Designing a minibinder against the probable metalloprotease y4jG

The target was the probable metalloprotease y4jG from Sinorhizobium fredii.

Target sequence: MSALEDVRTVALPRDCVSTVQAHLRSVGQQGHEGMALWVGVQQDQHFVIAETVIPAQRHIRTSDGVCVMVPAEELHRLNVWLYKRGLTLLAQIHSHPGRAYHSTTDDAYAVATTIGCLSLVVPNFAREPFDFAHVAAYRLDAKANWNEVPSAVLTRMITITS

Starting binder sequence: MSLQSALLKIFKKLAKEALRAGVMPAEAAYELMLMFEEYDKGEISREELINRYREIANEIKKKIKEKAQ

Folding the sequences together gives this model.
Amino acid sequence: MSALEDVRTVALPRDCVSTVQAHLRSVGQQGHEGMALWVGVQQDQHFVIAETVIPAQRHIRTSDGVCVMVPAEELHRLNVWLYKRGLTLLAQIHSHPGRAYHSTTDDAYAVATTIGCLSLVVPNFAREPFDFAHVAAYRLDAKANWNEVPSAVLTRMITITS
Amino acid sequence: MSLQSALLKIFKKLAKEALRAGVMPAEAAYELMLMFEEYDKGEISREELINRYREIANEIKKKIKEKAQ
Repeated sequence: MSALEDVRTVALPRDCVSTVQAHLRSVGQQGHEGMALWVGVQQDQHFVIAETVIPAQRHIRTSDGVCVMVPAEELHRLNVWLYKRGLTLLAQIHSHPGRAYHSTTDDAYAVATTIGCLSLVVPNFAREPFDFAHVAAYRLDAKANWNEVPSAVLTRMITITS
Repeated sequence: MSLQSALLKIFKKLAKEALRAGVMPAEAAYELMLMFEEYDKGEISREELINRYREIANEIKKKIKEKAQ
């Protein structure tokens, strides 16, 4: 069985990008951060994203900031659904009101937690067209560290398909 | 440093340990954030926040030990 950290190339259907952007922009109009997931299948070092999943999610406000969280029961439902469909969760994508970065809160609350998975942060409530040059991307390593993926590497790794 | 920030700092270390052990910390993280929201609204006391944190932390530590066996 290929490990997710072996993935070097990703095929991303344009419809999957459009779905993420539509969702993040919609909740952003209400002043909320949003979250979406990319799931699919892996063959060796290639991953094909099959669909965008929009899980049930809650906007939580605390004295330390705001975040989007997926309730525990929804995470359980998602994991069962993935198992039954033979799908793997490759990436989570969430939005920020301002600049794109992965906070220590984002590290702690990640939904995508398989070694080798990706976490992408979209700036400005996703008002602008999706652009790898403007997202912050991170990859989870075996030591549970989120390592930044430079835009040049991300652009070579992920190909948007029709 | 606020109590929530101090507890979150400790929780982040525990969450990292959980991930290394193959235990998903997201459920505990969600419960923690709901609890912080209640505390910020004045719905629970400082003592109650600390006690609930201990319960959350102990449950995730239990799962880590179970995975190690």

All structures and outcomes described here were computed rather than measured, so they remain plausible but untested predictions.

1. M24Y changed a binder loop methionine that only grazed target Leu75, Asn79, Val111 and Thr113. The result was a better predicted binder and became the best design so far. Tyr24 rested against target Leu75 and Thr113 and hydrogen-bonded to the backbone of Val111. A rigid ring tipped with a hydroxyl probably suited this partly polar patch better than flexible methionine.

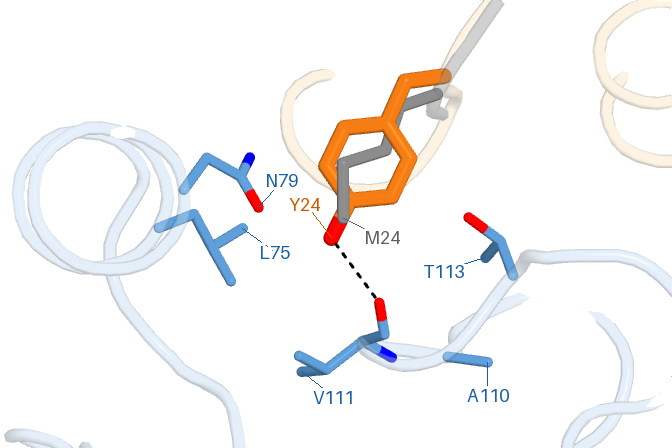
M24Y, with the old side chain in gray, the new one in orange, and target residues including Leu75, Val111 and Thr113 in blue. Only one of the repeated predictions is pictured each time, with dashes for its possible hydrogen bonds; the discussion ignores those that don't recur across predictions.

2. Y30E put an acid in the binder's second helix, where tyrosine had covered target Met69, Val70 and Pro71. The change was predicted to be damaging and was dropped. Glu30 still met target Met69 and Pro71 and hydrogen-bonded to the Ala72 backbone, but lost Val70. Although contacts formed elsewhere, binder Met33 and Glu37 both left target Ile60, so the cost may have come partly from rearranged neighbors.

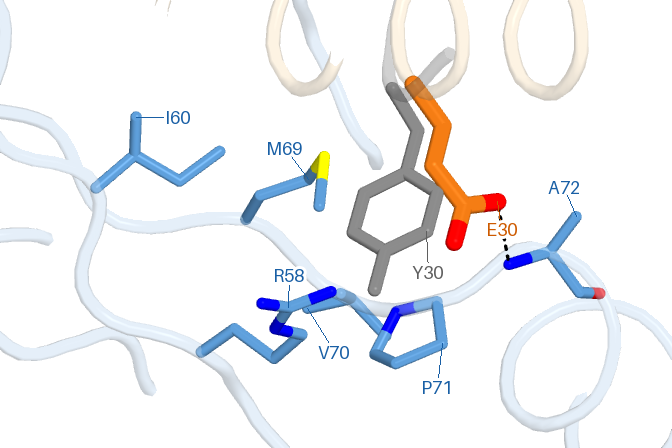
Y30E beside target Met69, Val70, Pro71 and Ala72.

3. In the binder's first helix, R20A shortened an arginine that lay against target Lys143 and hydrogen-bonded to its backbone. This design was inferior by the score, and Arg20 stayed. Alanine only brushed target Ala142 and Ala144, suggesting that arginine's reach and hydrogen-bond donors were useful here.

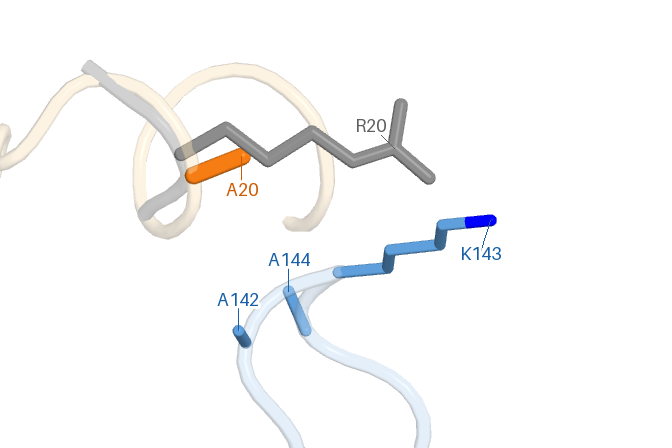
R20A near target Ala142, Lys143 and Ala144.

4. S5Q+K9E+M33L altered two binder helices. Ser5 had hydrogen-bonded to target Asp64, Lys9 had skimmed target Thr104, and Met33 had leaned on target Ile60 and Met69. The combination gave a far poorer predicted binder and was discarded. It could not be placed reliably on the target, so no contacts explained the loss and no single change could be blamed.

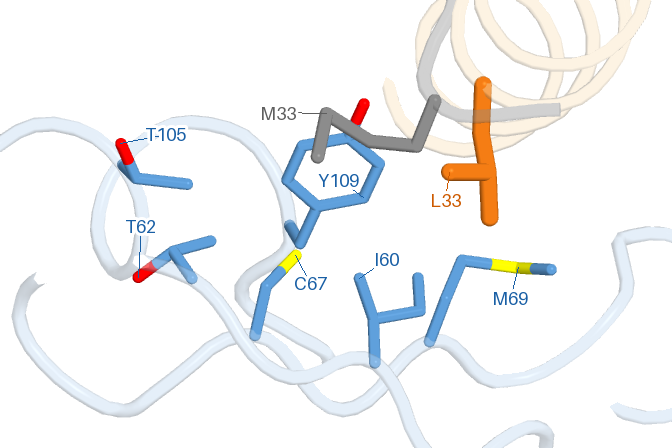
M33L among target Ile60, Cys67, Met69 and Tyr109.

5. Y24N+M33F+D40N replaced the binder's loop tyrosine, which met target Leu75, Val111 and Thr113, its methionine on target Ile60 and Met69, and its aspartate on target Thr62 and Ser63. Together the changes were predicted to be severely damaging, and none was kept. No dependable binding arrangement emerged. Removing the ring that helped in design 1 was a plausible cause, but its effect was not isolated.

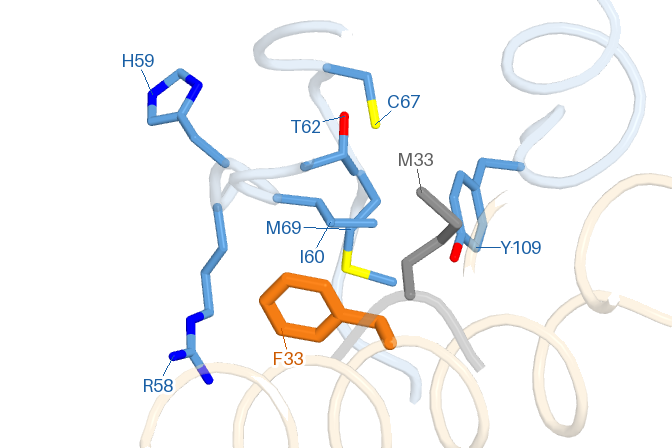
M33F with target Ile60, Thr62, Met69 and Tyr109.

6. Q4S+A29G shortened binder Gln4, a hydrogen-bond partner of target Ser63, and removed the methyl group that binder Ala29 set against target Tyr109. By the score the pair was far inferior, and it was set aside. The binder's placement became uncertain. Glycine could have cost both packing and helix stability, though the two changes were not separated.

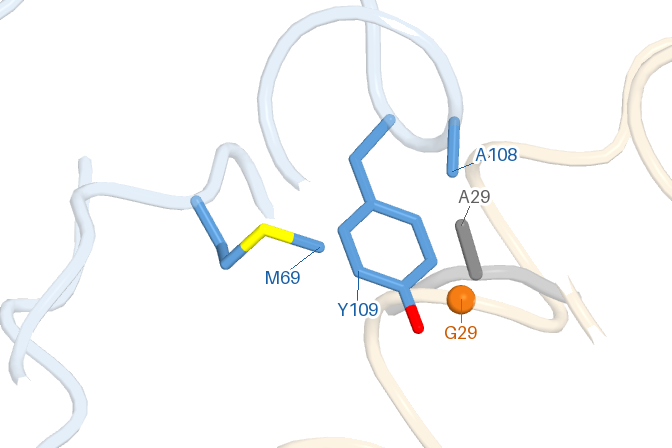
A29G near target Met69, Ala108 and Tyr109.

7. Q4Y exchanged the same binder glutamine, with its bond to target Ser63, for an aromatic residue. The change was predicted to be tolerated, without clear benefit, and Gln4 remained. Tyr4 lay against target Thr62 and Asp64 and hydrogen-bonded to Thr105. Binder Leu8 and Phe11 reached target Tyr109, while binder Tyr24 left target Leu75, so gains and losses may have balanced.

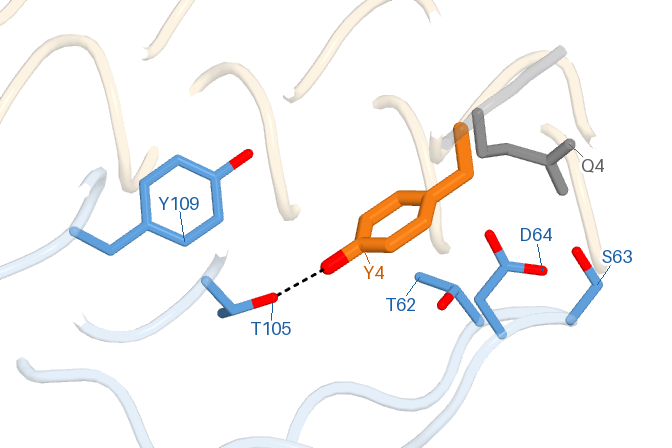
Q4Y beside target Thr62, Ser63, Asp64 and Thr105.

8. A26I enlarged an alanine in the binder's second helix that sat against target Tyr109. A much poorer predicted binder resulted, and the alanine was retained. There was no trustworthy model of the new contacts. The likeliest reading was that branched isoleucine did not fit where the helix approached the target closely.

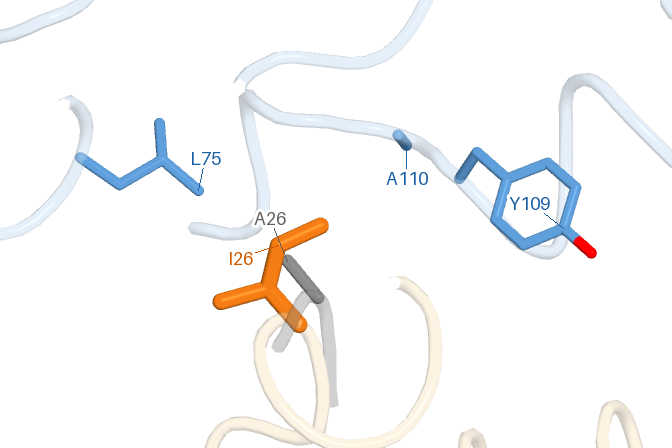
A26I near target Leu75, Tyr109 and Ala110.

9. F36I+D40S shrank two residues of the binder's second helix. Both had touched target Thr62, and binder Asp40 had also hydrogen-bonded to the target's Ser63 backbone. The pair was superior by the score and was carried forward. Ile36 and Ser40 still met target Thr62, while binder Gln4 added hydrogen bonds to target Thr62 and Asp64, and binder Leu8 left target Thr104 and Thr105. Less bulk, or less negative charge near the target's Asp64 loop, may have improved the fit, but neither change could be credited alone.

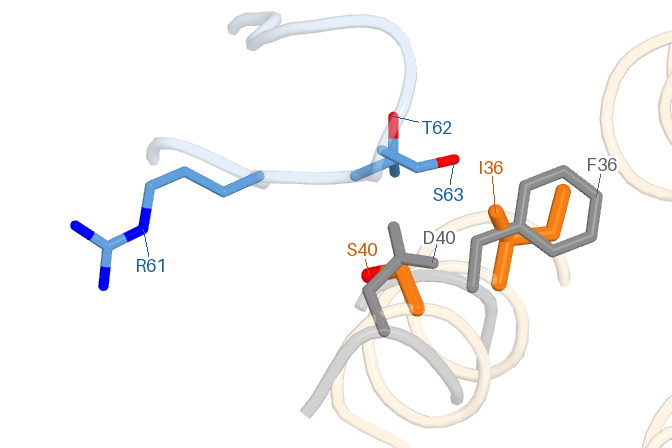
F36I+D40S alongside target Arg61, Thr62 and Ser63.

10. Q4S+L19I+Y30E changed three separate patches. Binder Gln4 had hydrogen-bonded to target Thr62, Ser63 and Asp64; binder Leu19 had touched target Thr113 and Ala144; and binder Tyr30 had spanned target Arg58, Ile60, Met69, Val70 and Pro71. The combination was predicted to be advantageous and became the best design so far. Ser4 only grazed target Asp64 and Glu30 kept just target Met69 and Pro71, but Ile19 added target Leu140. Binder Pro25 and Leu34 also reached target Thr113 and Met69, respectively. Since Y30E alone had hurt earlier, improved nonpolar packing around Ile19 was a plausible source of the gain.

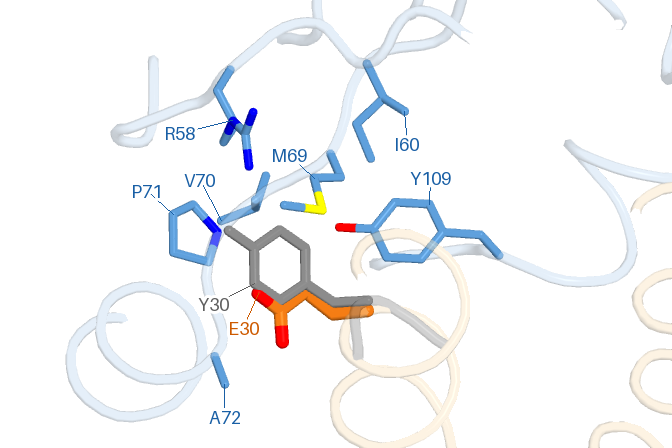
Y30E with target Arg58, Ile60, Met69 and Pro71.

11. I19L restored leucine where the binder's isoleucine touched target Thr113, Leu140 and Ala144. This single reversal made a far poorer predicted binder, so Ile19 stayed. Leucine missed target Leu140, binder Tyr24 lost its bond to the target's Val111 backbone, and binder Pro25 left target Thr113. Contacts gained elsewhere did not compensate. Because the two side chains are isomers, shape probably mattered: branching nearer the backbone seemed to seat both this residue and the nearby binder loop.

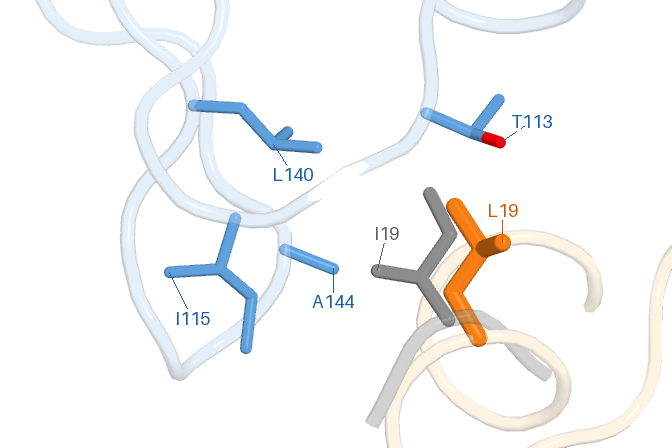
I19L among target Thr113, Ile115, Leu140 and Ala144.

12. S5Y+K16I replaced two polar residues in the binder's first helix. Ser5 had hydrogen-bonded to target Asp64, while Lys16 had rested on target Ala144 and bonded to Asn145. The design was inferior by the score and was not kept. Tyr5 bonded to target Thr104 instead, Ile16 retained only target Ala144, and binder Arg20 lost its bond to the target's Lys143 backbone. Losing these polar links may have outweighed the added packing, though each change's share was unknown.

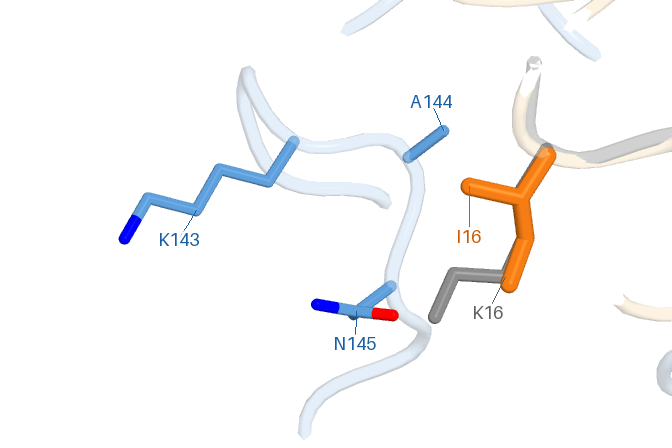
K16I beside target Lys143, Ala144 and Asn145.

13. M33L changed a binder methionine that by now touched only target Thr105. The score was essentially unchanged, and methionine was retained. Leu33 lay against target Cys67 and Tyr109, apparently trading one modest contact for comparable ones. This cast suspicion on the other changes in design 4, although the surrounding sequence had since changed.

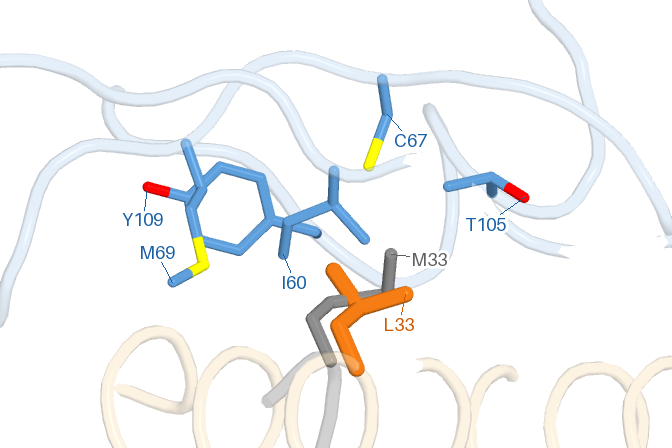
M33L near target Cys67, Thr105 and Tyr109.

14. S4P+E30F+N58E altered a binder serine that skimmed target Asp64, a glutamate on target Met69 and Pro71, and a third-helix asparagine with no lasting target contact. The changes were predicted to be tolerated but were not adopted. Neither Pro4 nor Glu58 held the target, whereas Phe30 spread over target Arg58, Ile60 and Met69 through Ala72. Binder Ser5, Met33 and Leu34 each lost a contact, which may have offset the broader footprint of the ring.

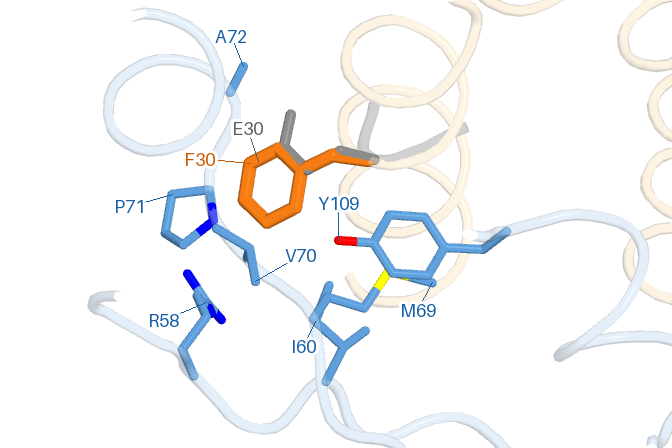
E30F with target Arg58, Ile60, Met69, Val70, Pro71 and Ala72.

15. K12M removed the charge from a lysine in the binder's first helix that lay along target Asp107 and Ala108 and formed a salt bridge with Asp107. The outcome was a poorer predicted binder, and lysine stayed. Met12 preserved the packing but could not pair with the acid, which pointed to the salt bridge as lysine's useful contribution.

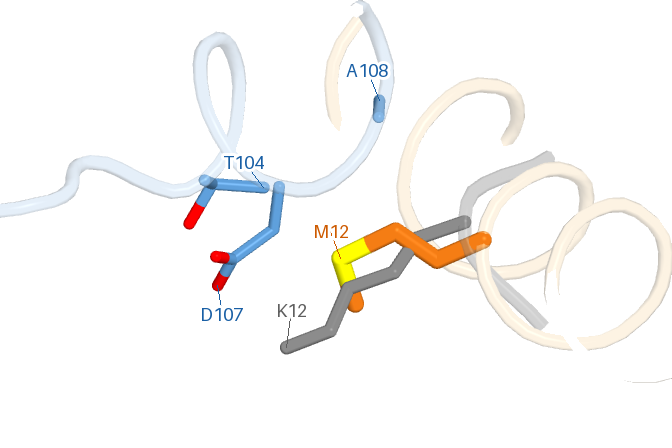
K12M beside target Thr104, Asp107 and Ala108.

16. K16Q+Y24H+E27I changed the binder's lysine on target Ala144 and Asn145, its tyrosine on target Val111, and its glutamate on target Ala72. By the score this design was level with the best so far, which stayed in place. Gln16 hydrogen-bonded to target Asn145 and the Ala144 backbone. His24 kept the bond to the target's Val111 backbone and added one to Thr113, while Ile27 scarcely reached target Ala72. Preserved hydrogen bonding probably helped the interface absorb the changes.

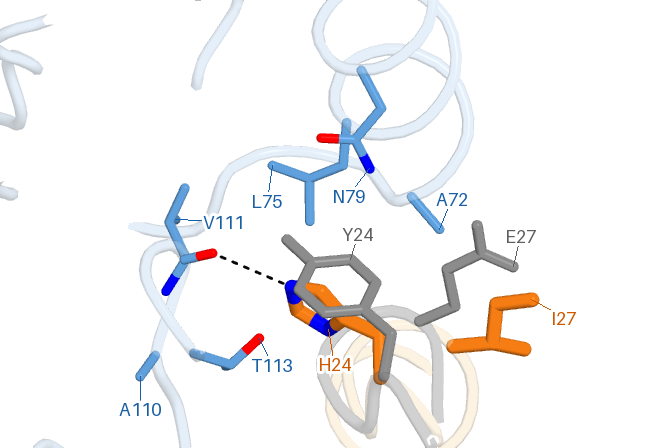
Y24H+E27I near target Ala72, Leu75, Val111 and Thr113.

17. I60L swapped isomers in the binder's third helix, at a position with no persistent target contact. It was predicted to be tolerated, with no gain, and was not carried forward. Leucine likewise stayed clear of the target, and so conservative a swap presumably left the fold intact.

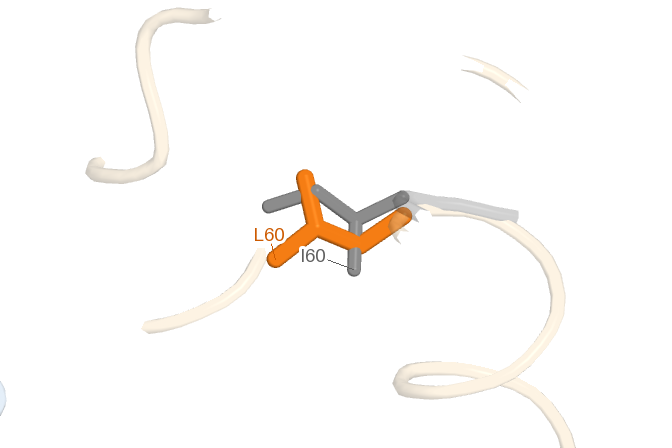
I60L in the binder, with no target residue near enough to be drawn.

18. M33F+N51K replaced the binder methionine on target Thr105 and a third-helix asparagine outside the interface. The result was about as good a predicted binder as the best so far and did not displace it. Phe33 met target Met69, Thr105 and Tyr109, while Lys51 made no lasting contact. Binder Ser5, Lys12 and Leu34 each gave up a contact, perhaps cancelling the benefit of the ring.

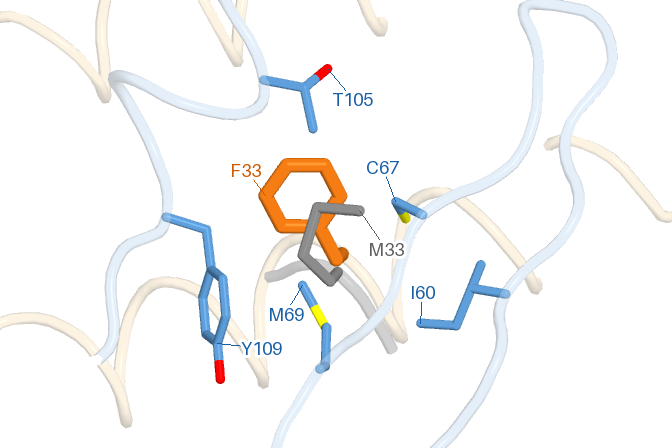
M33F among target Met69, Thr105 and Tyr109.

The best design overall was design 10, which carried Q4S+L19I+M24Y+Y30E+F36I+D40S. It was a far better predicted binder than the starting sequence, and its interface was modelled with confidence.

Final binder sequence: MSLSSALLKIFKKLAKEAIRAGVYPAEAAEELMLMIEEYSKGEISREELINRYREIANEIKKKIKEKAQ

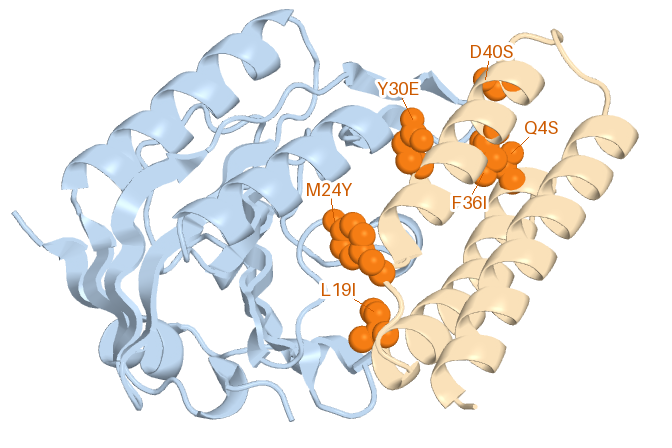
The whole final complex, with the target in pale blue, the binder in pale orange, and side chains that differ from the start as orange spheres.

The predictions most clearly favored isoleucine over leucine at binder position 19, against target Thr113, Leu140 and Ala144. At binder position 24 they favored a ring able to hydrogen-bond to the target's Val111 backbone: tyrosine helped, and histidine was tolerated in combination. Long polar side chains on the first helix supported this patch, with Lys12 pairing with target Asp107, Arg20 reaching the target's Lys143 backbone, and lysine or glutamine at position 16 bonding to target Asn145.

On the binder's second helix, the predictions favored alanine at position 26, and probably 29, against target Tyr109, along with the smaller pair Ile36 and Ser40 at target Thr62. Binder Glu37 formed a salt bridge with target Arg58 but was never varied. Binder positions 4 and 33 accepted several side chains, those at 33 all nonpolar, while the preference at 30 appeared to depend on context. Changes in the third helix brought no evident gain. The predictions argued against adding bulk at position 26, removing the charge at 12 or truncating 20, and extra contacts alone did not ensure a better predicted binder.